Engineer: How does a nanobody grip a largely helical surface where greasy side chains lie among polar and charged ones? Our target is an anti-sigma factor antagonist from the FCB group, possibly a single domain of it.

Target sequence: MKLEIKPSGDATVLELSGDVTDVSDSGLMRETVHKLAEQGKTKVVADLGNVGLMNSLGIGMLIASYTTLKNKAGDLKLANITDRIKSLLVITRLLTVFDCYDSVNEAVRSFKK

Starting nanobody: EVQLVESGGGVVQPGGSLRLSCVASRISFRLLLVAWYRQTPGNQRDWLATIFLNIFMNYADSVKGRFTVSRDNAKNTVYLQMNSLRPEDTALYYCRDFKRDYWGQGTLVTVSS

In silico complex, binder last:
């Protein structure tokens, strides 16, 4: 998994690419989100458009990152989810927890309201 | 509306154990992503543990190894098993459901030496 950090307005965009299947992938995202939260950057968008496979470690990564941000009165929003990722969120019932958007821009705009 | 209800608090000696329970006030509300927090007077709520569908559990370093979060799906109940209790564990304990961001009123745990 590759992770790139880009500011966008009031939000921080995390661009993920590749597969999210290893402990190291989960650790990278969780540590990045922890650092952002400590800096007060608690409005985070995860761009999942280039993510391939995601297993239970990837789900745990999303949950841990989400709860870290919610504990600081922030949020983790998901953008560009593929049909594969959407099916995984449906099966795990996480689609009722995460706010999902068709684009990064829509997700970033949702924080301004 | 739905409220969460914590129970199982009480007075115990150092080294003792307690098991806290978290349920929803309406049987139709299924607990999904739940976390436990505690609060002492004049302080913010401290995150302790998170559980998702018995497949993901995460703990704060301060309680790892002593506290265990679990779920009984049939009873729609989330538990916090607290072992090796210390005086500093004295607090009001809350559960939180992230699906609708519901909280309980809290259950008091007193660990007296």
């Amino acid at each position: 998994m590759k992770l790139e950090i880009k500011p966008s307005g009031d939000a921080t965009v995390l661009e993920l690419s590749g597969d999210v299947t290893d402990v190291s992938d989960s650790g990278l995202m969780r540590e990045t989100v922890h650092k952002l939260a400590e800096q007060g950057k608690t409005k985070v968008v995860a761009d999942l458009g280039n993510v391939g496979l995601m297993n239970s470690l990837g789900i745990g990564m999303l949950i841990a990152s989400y709860t870290t941000l919610k504990n600081k009165a922030g949020d983790l929003k998901l953008a560009n989810i593929t049909d594969r990722i959407k099916s995984l969120l449906v099966i795990t019932r996480l689609l009722t927890v995460f706010d999902c958007y068709d684009s990064v821009n829509e997700a970033v705009r949702s924080f301004k309201k | 509306e739905v409220q969460l209800v914590e129970s199982g608090g009480g007075v115990v000696q150092p080294g003792g154990s307690l098991r806290l329970s978290c349920v929803a006030s309406r049987i139709s509300f299924r607990l999904l992503l739940v976390a436990w927090y505690r609060q002492t007077p004049g302080n913010q709520r401290d995150w302790l543990a998170t559980i998702f569908l018995n497949i993901f559990m995460n703990y704060a370093d301060s309680v790892k190894g002593r506290f265990t979060v679990s779920r009984d799906n049939a009873k729609n109940t989330v538990y916090l098993q607290m072992n090796s209790l210390r005086p500093e564990d004295t607090a009001l304990y809350y559960c939180r459901d992230f699906k609708r961001d519901y909280w309980g009123q809290g259950t008091l745990v007193t660990v007296s030496s």

Analyst: It has to cover the nonpolar patches without stranding polar groups. All the structures and binding effects we discuss are computed, and none is measured. Numbering runs sequentially along each chain, not by an antibody scheme.

Engineer: The first trial is Leu32Asn/Phe52Tyr, in the binder's CDR1 and CDR2. How does it fare?

Analyst: It ranks lower than the start, which remains the working design. Tyr52 keeps the packing on target Ile63, Thr92 and Leu94 and adds hydrogen bonds to the backbone of Thr92 and Arg93. Leu32 lay against Arg93, whereas Asn32 finds no steady partner. The two effects cannot be separated here.

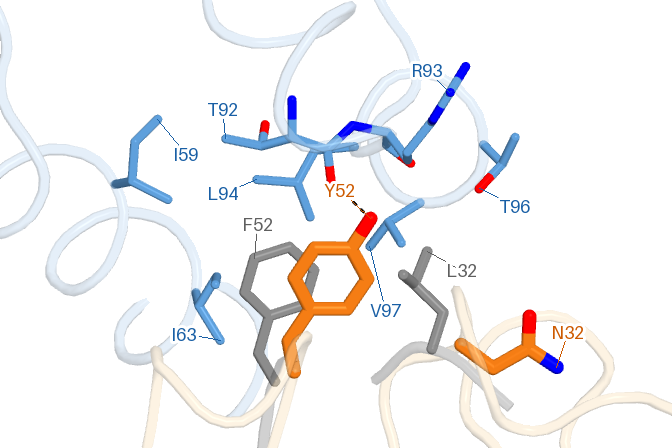
Leu32Asn/Phe52Tyr near Ile63, Thr92, Arg93 and Leu94, with old side chains gray, new ones orange and target residues blue. The close-ups each come from a single predicted structure, whose polar contacts are dashed; some don't hold up in repeat predictions, and the text doesn't count them.

Engineer: What about Phe56Arg, in CDR2?

Analyst: It is expected to be a much weaker binder. Phe56 covers target Gly60, Ile63 and Ala64, and with arginine no reliable pose emerges. That nonpolar patch probably offers a charge little compensation for leaving water.

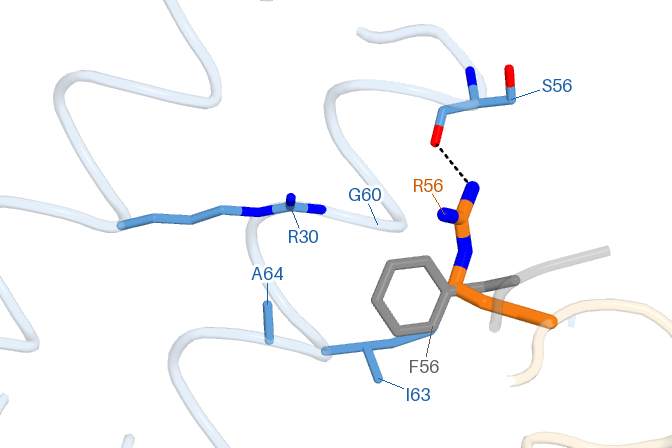
Phe56Arg near target Gly60, Ile63 and Ala64.

Engineer: And Leu33Trp/Arg96Gln, in CDR1 and CDR3?

Analyst: The pair is predicted to be very damaging. Leu33 sits against target Ile63 and Tyr66, while Arg96 is near the like-charged target Lys70. The variant cannot be placed with confidence. Tryptophan may be too bulky, but either mutation could be responsible.

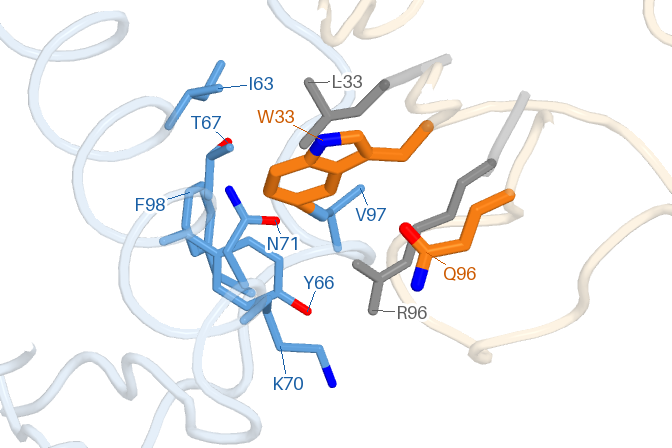
Leu33Trp/Arg96Gln near target Ile63, Tyr66 and Lys70.

Engineer: What does Asn58Glu do in CDR2?

Analyst: It ranks higher and becomes the working design. Asn58's hydrogen bond to target Arg30 gives way to a salt bridge, so complementary charge is the likely benefit.

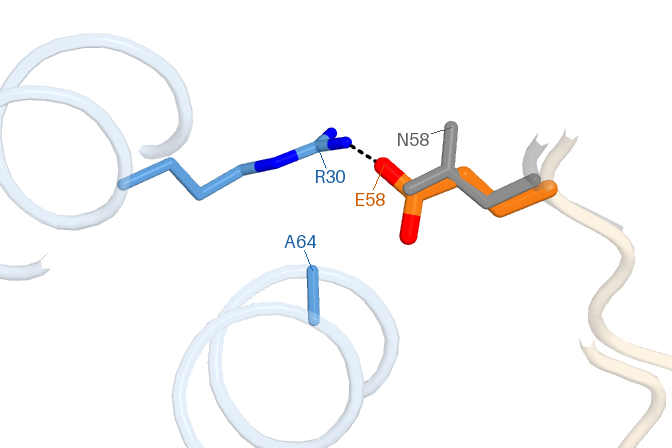
Asn58Glu beside target Arg30 and Ala64.

Engineer: How about Lys99Gln, in CDR3?

Analyst: It is far inferior by the score. Lys99 rests on target Thr96, and the glutamine variant has no dependable pose. Lysine's charge or reach may matter, though that contact hardly explains so large a drop.

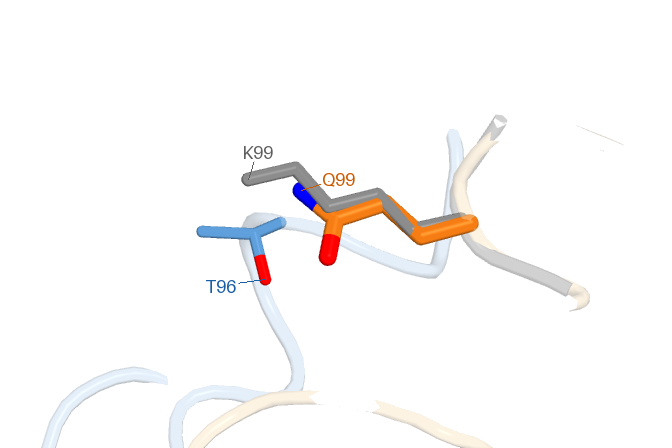
Lys99Gln overlaid on the earlier design's pose, beside target Thr96.

Engineer: Suppose CDR2 takes Phe56Leu/Glu58Pro.

Analyst: That is predicted to bind far more weakly, and its placement is uncertain. It removes both the ring on target Gly60 and Ile63 and the acid paired with target Arg30. Proline could also distort the backbone.

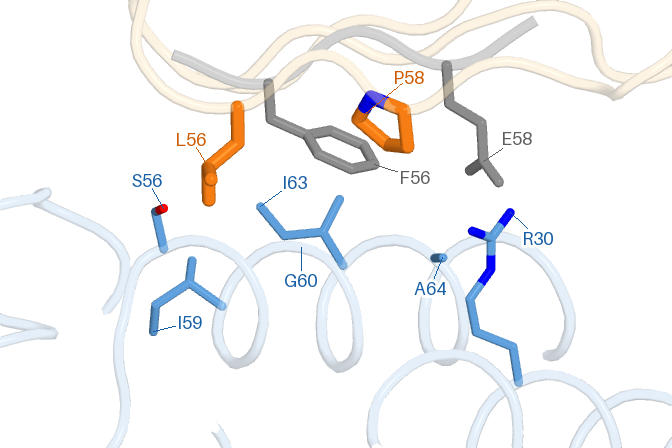
Phe56Leu/Glu58Pro near target Arg30, Gly60 and Ile63.

Engineer: And Arg96Tyr/Phe98Glu, both in CDR3?

Analyst: This trial ranks much lower. In the working design, Arg96 hydrogen-bonds to target Asn71, and Phe98 lies across target Tyr66, Thr67 and Lys70. The variant settles into no convincing pose. Partly burying an acid may be costly, but neither mutation is isolated.

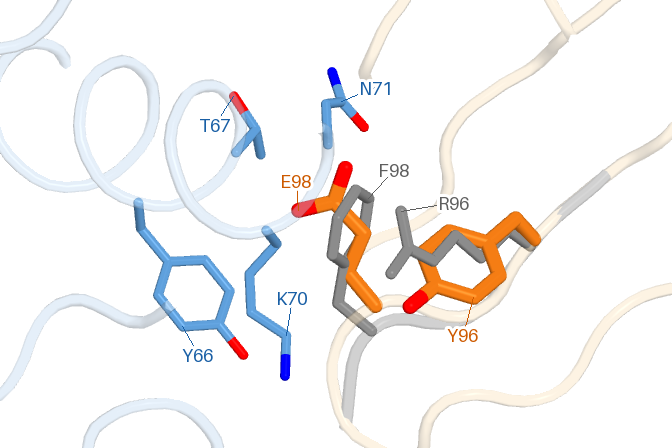
Arg96Tyr/Phe98Glu overlaid on the earlier design's pose, near target Tyr66, Thr67, Lys70 and Asn71.

Engineer: What happens with Phe56Leu alone?

Analyst: It is expected to be a weaker binder. Leucine keeps target Ile63 but misses Gly60, suggesting that a flat ring covers this shallow surface better. The loss is milder than with Phe56Leu/Glu58Pro, so proline probably added harm there.

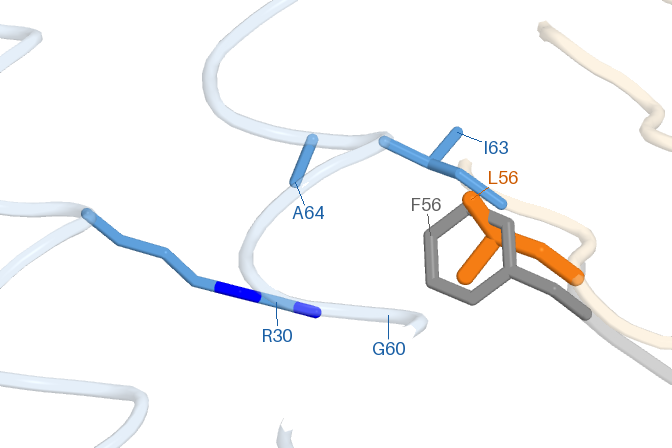
Phe56Leu near target Gly60, Ile63 and Ala64.

Engineer: And Leu33Gln, back in CDR1?

Analyst: The prediction is that it is highly damaging. Leucine's fit against target Ile63 and Tyr66 gives way to an unresolved pose. A polar amide presumably suits those hydrophobic neighbours poorly.

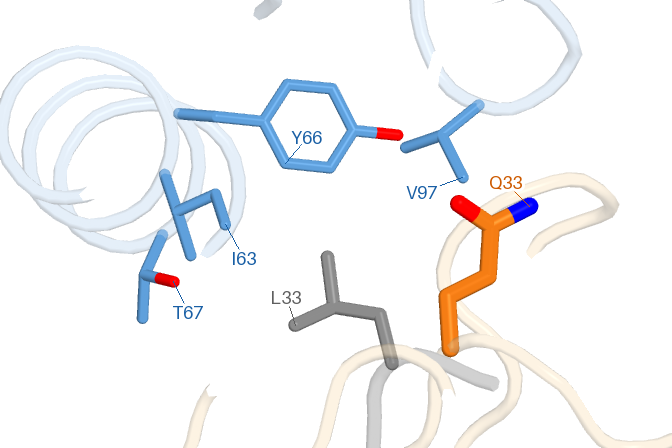
Leu33Gln near target Ile63 and Tyr66.

Engineer: How does Thr50Tyr/Phe52Tyr do in CDR2?

Analyst: It is superior by the score and is carried forward, along with Glu58. Thr50 only grazed target Thr67, whereas Tyr50 spans Ile63, Ala64 and Thr67. Tyr52 again bonds to the backbone of target Thr92 and Arg93. Binder Phe56 also gains target Ser56 and Ile59, while binder Leu32 leaves Arg93. Fuller packing and the new bonds may both help, but the credit belongs to the pair.

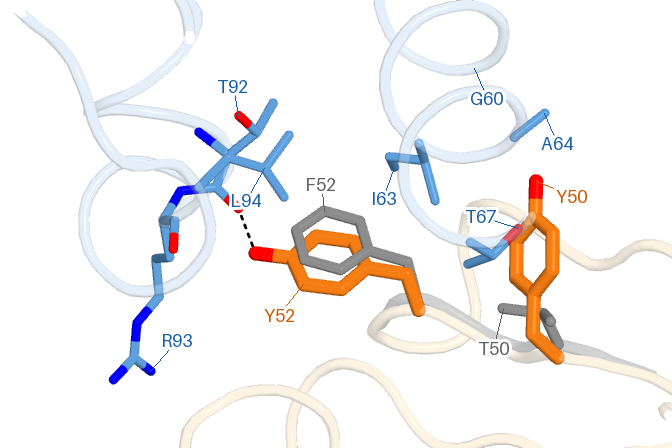
Thr50Tyr/Phe52Tyr near target Ile63, Ala64, Thr67, Thr92 and Arg93.

Engineer: What if Tyr50Phe removes that position's hydroxyl?

Analyst: It ranks far lower. Phenylalanine touches the same three target residues, yet binder Tyr52 loses its bond to the target's Arg93 backbone. The hydroxyl may help position its neighbours, though the contacts don't fully account for the drop.

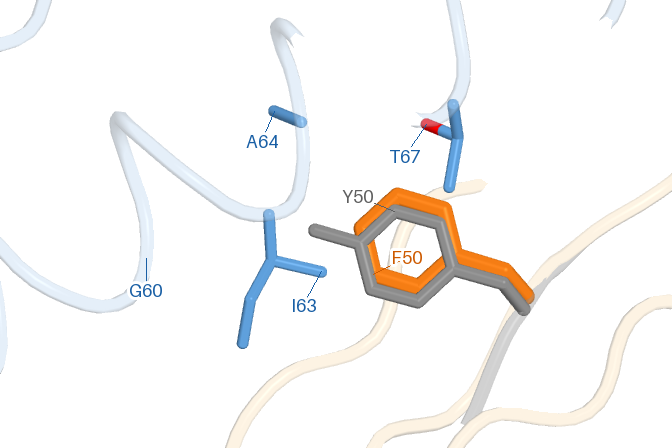
Tyr50Phe near target Ile63, Ala64 and Thr67.

Engineer: Then Phe98Trp, in CDR3?

Analyst: Binding is predicted to be much weaker, with no trustworthy pose. The larger ring may not fit where phenylalanine meets target Tyr66, Thr67 and Lys70.

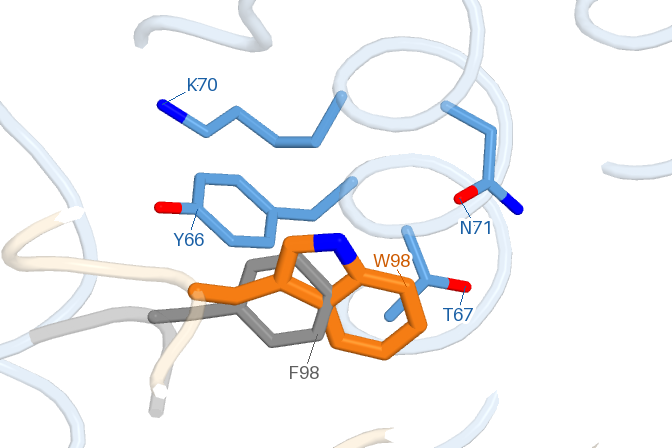
Phe98Trp near target Tyr66, Thr67 and Lys70.

Engineer: What of Tyr52Asp, in CDR2?

Analyst: By the score it is greatly inferior. Aspartate retains only target Leu94, giving up the packing on Ile63 and Thr92 and both backbone bonds. Binder Asn54 picks up a bond to Thr92, but this apparently cannot make up for a short acid replacing a ring in a hydrophobic spot.

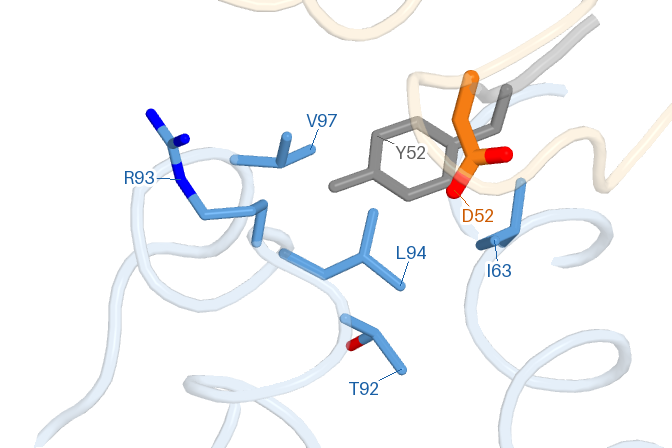
Tyr52Asp near target Ile63, Thr92, Arg93 and Leu94.

Engineer: And Tyr50Leu?

Analyst: This mutation is predicted to be severely damaging. Leucine reaches only target Thr67, losing Ile63 and Ala64. Binder Tyr52 again drops its Arg93 bond, and binder Phe56 leaves target Ser56 and Ile59. Together with Tyr50Phe, this suggests that hydrophobicity alone is insufficient here.

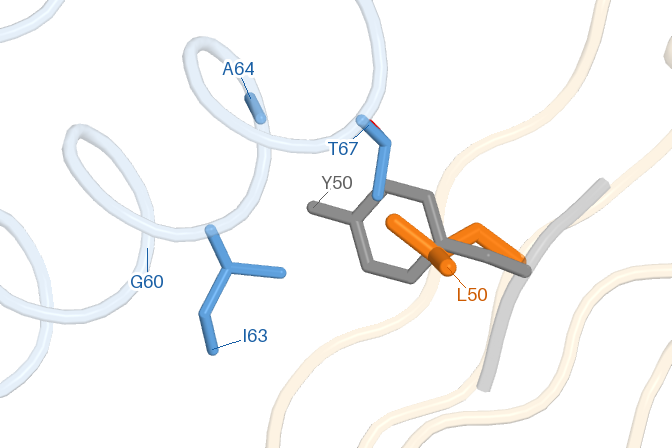
Tyr50Leu near target Ile63, Ala64 and Thr67.

Engineer: How does Phe98Ser fare in CDR3?

Analyst: It is expected to be a stronger binder and joins the working design. The ring's packing disappears, but the backbone at 98 now hydrogen-bonds to target Lys70. Binder Arg96 trades target Asn71 for the Lys70 backbone, and framework Trp47 meets target Thr67, although binder Leu33 loses Ile63. A smaller residue may let the loop settle better.

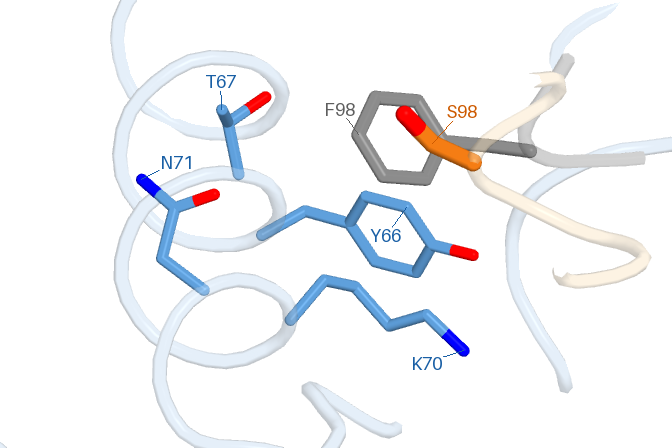
Phe98Ser near target Tyr66, Thr67, Lys70 and Asn71.

Engineer: And Ser98Leu at the same position?

Analyst: It is predicted to bind more tightly still, so it is kept. Leucine preserves the backbone bond to target Lys70 and adds packing on Thr67. Binder Leu33 regains target Ile63, and binder Arg30 moves away from the like-charged target Arg93, though binder Tyr50 loses Ala64. Leucine seems to supply nonpolar contact without an aromatic ring's bulk.

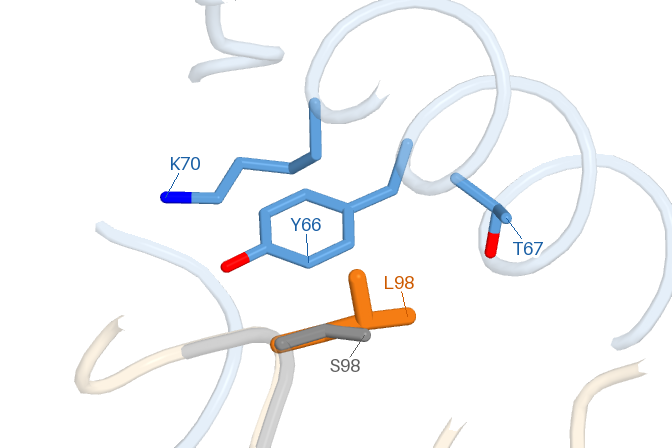
Ser98Leu near target Tyr66, Thr67 and Lys70.

Engineer: Which design is best overall?

Analyst: The one carrying Thr50Tyr/Phe52Tyr/Asn58Glu/Phe98Leu. It ranks far higher than the start, and its interface is confidently modelled.

Final nanobody: EVQLVESGGGVVQPGGSLRLSCVASRISFRLLLVAWYRQTPGNQRDWLAYIYLNIFMEYADSVKGRFTVSRDNAKNTVYLQMNSLRPEDTALYYCRDLKRDYWGQGTLVTVSS

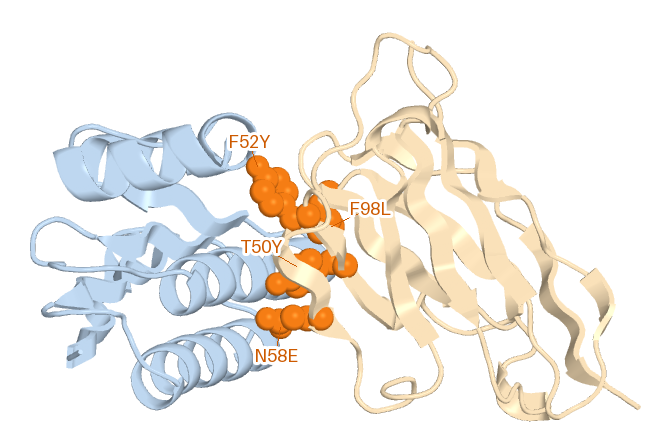
The whole final complex, with the target pale blue, the binder pale orange and side chains that differ from the start as orange spheres.

Engineer: So what does this target want from a binder?

Analyst: The predictions favor hydrophobic cover around target Ile63, supplied by binder Leu33, Tyr50, Tyr52 and Phe56. Tyrosine is preferred at 50 even over phenylalanine, and at 52 it also reaches the backbone of target Thr92 and Arg93. Framework Tyr37 and Trp47 meet target Asn71.

At the edges, they favor glutamate at 58 for target Arg30, and lysine at 99, which in the final model pairs with target Asp99. Binder position 98 does best with a medium aliphatic side chain, leaving its backbone able to bond to target Lys70, as that of the target does in turn with binder Arg96.

They disfavor charge at binder positions 52 and 56, a polar amide at 33 or 99, leucine in place of the rings at 50 and 56, tryptophan at 98 and probably proline at 58.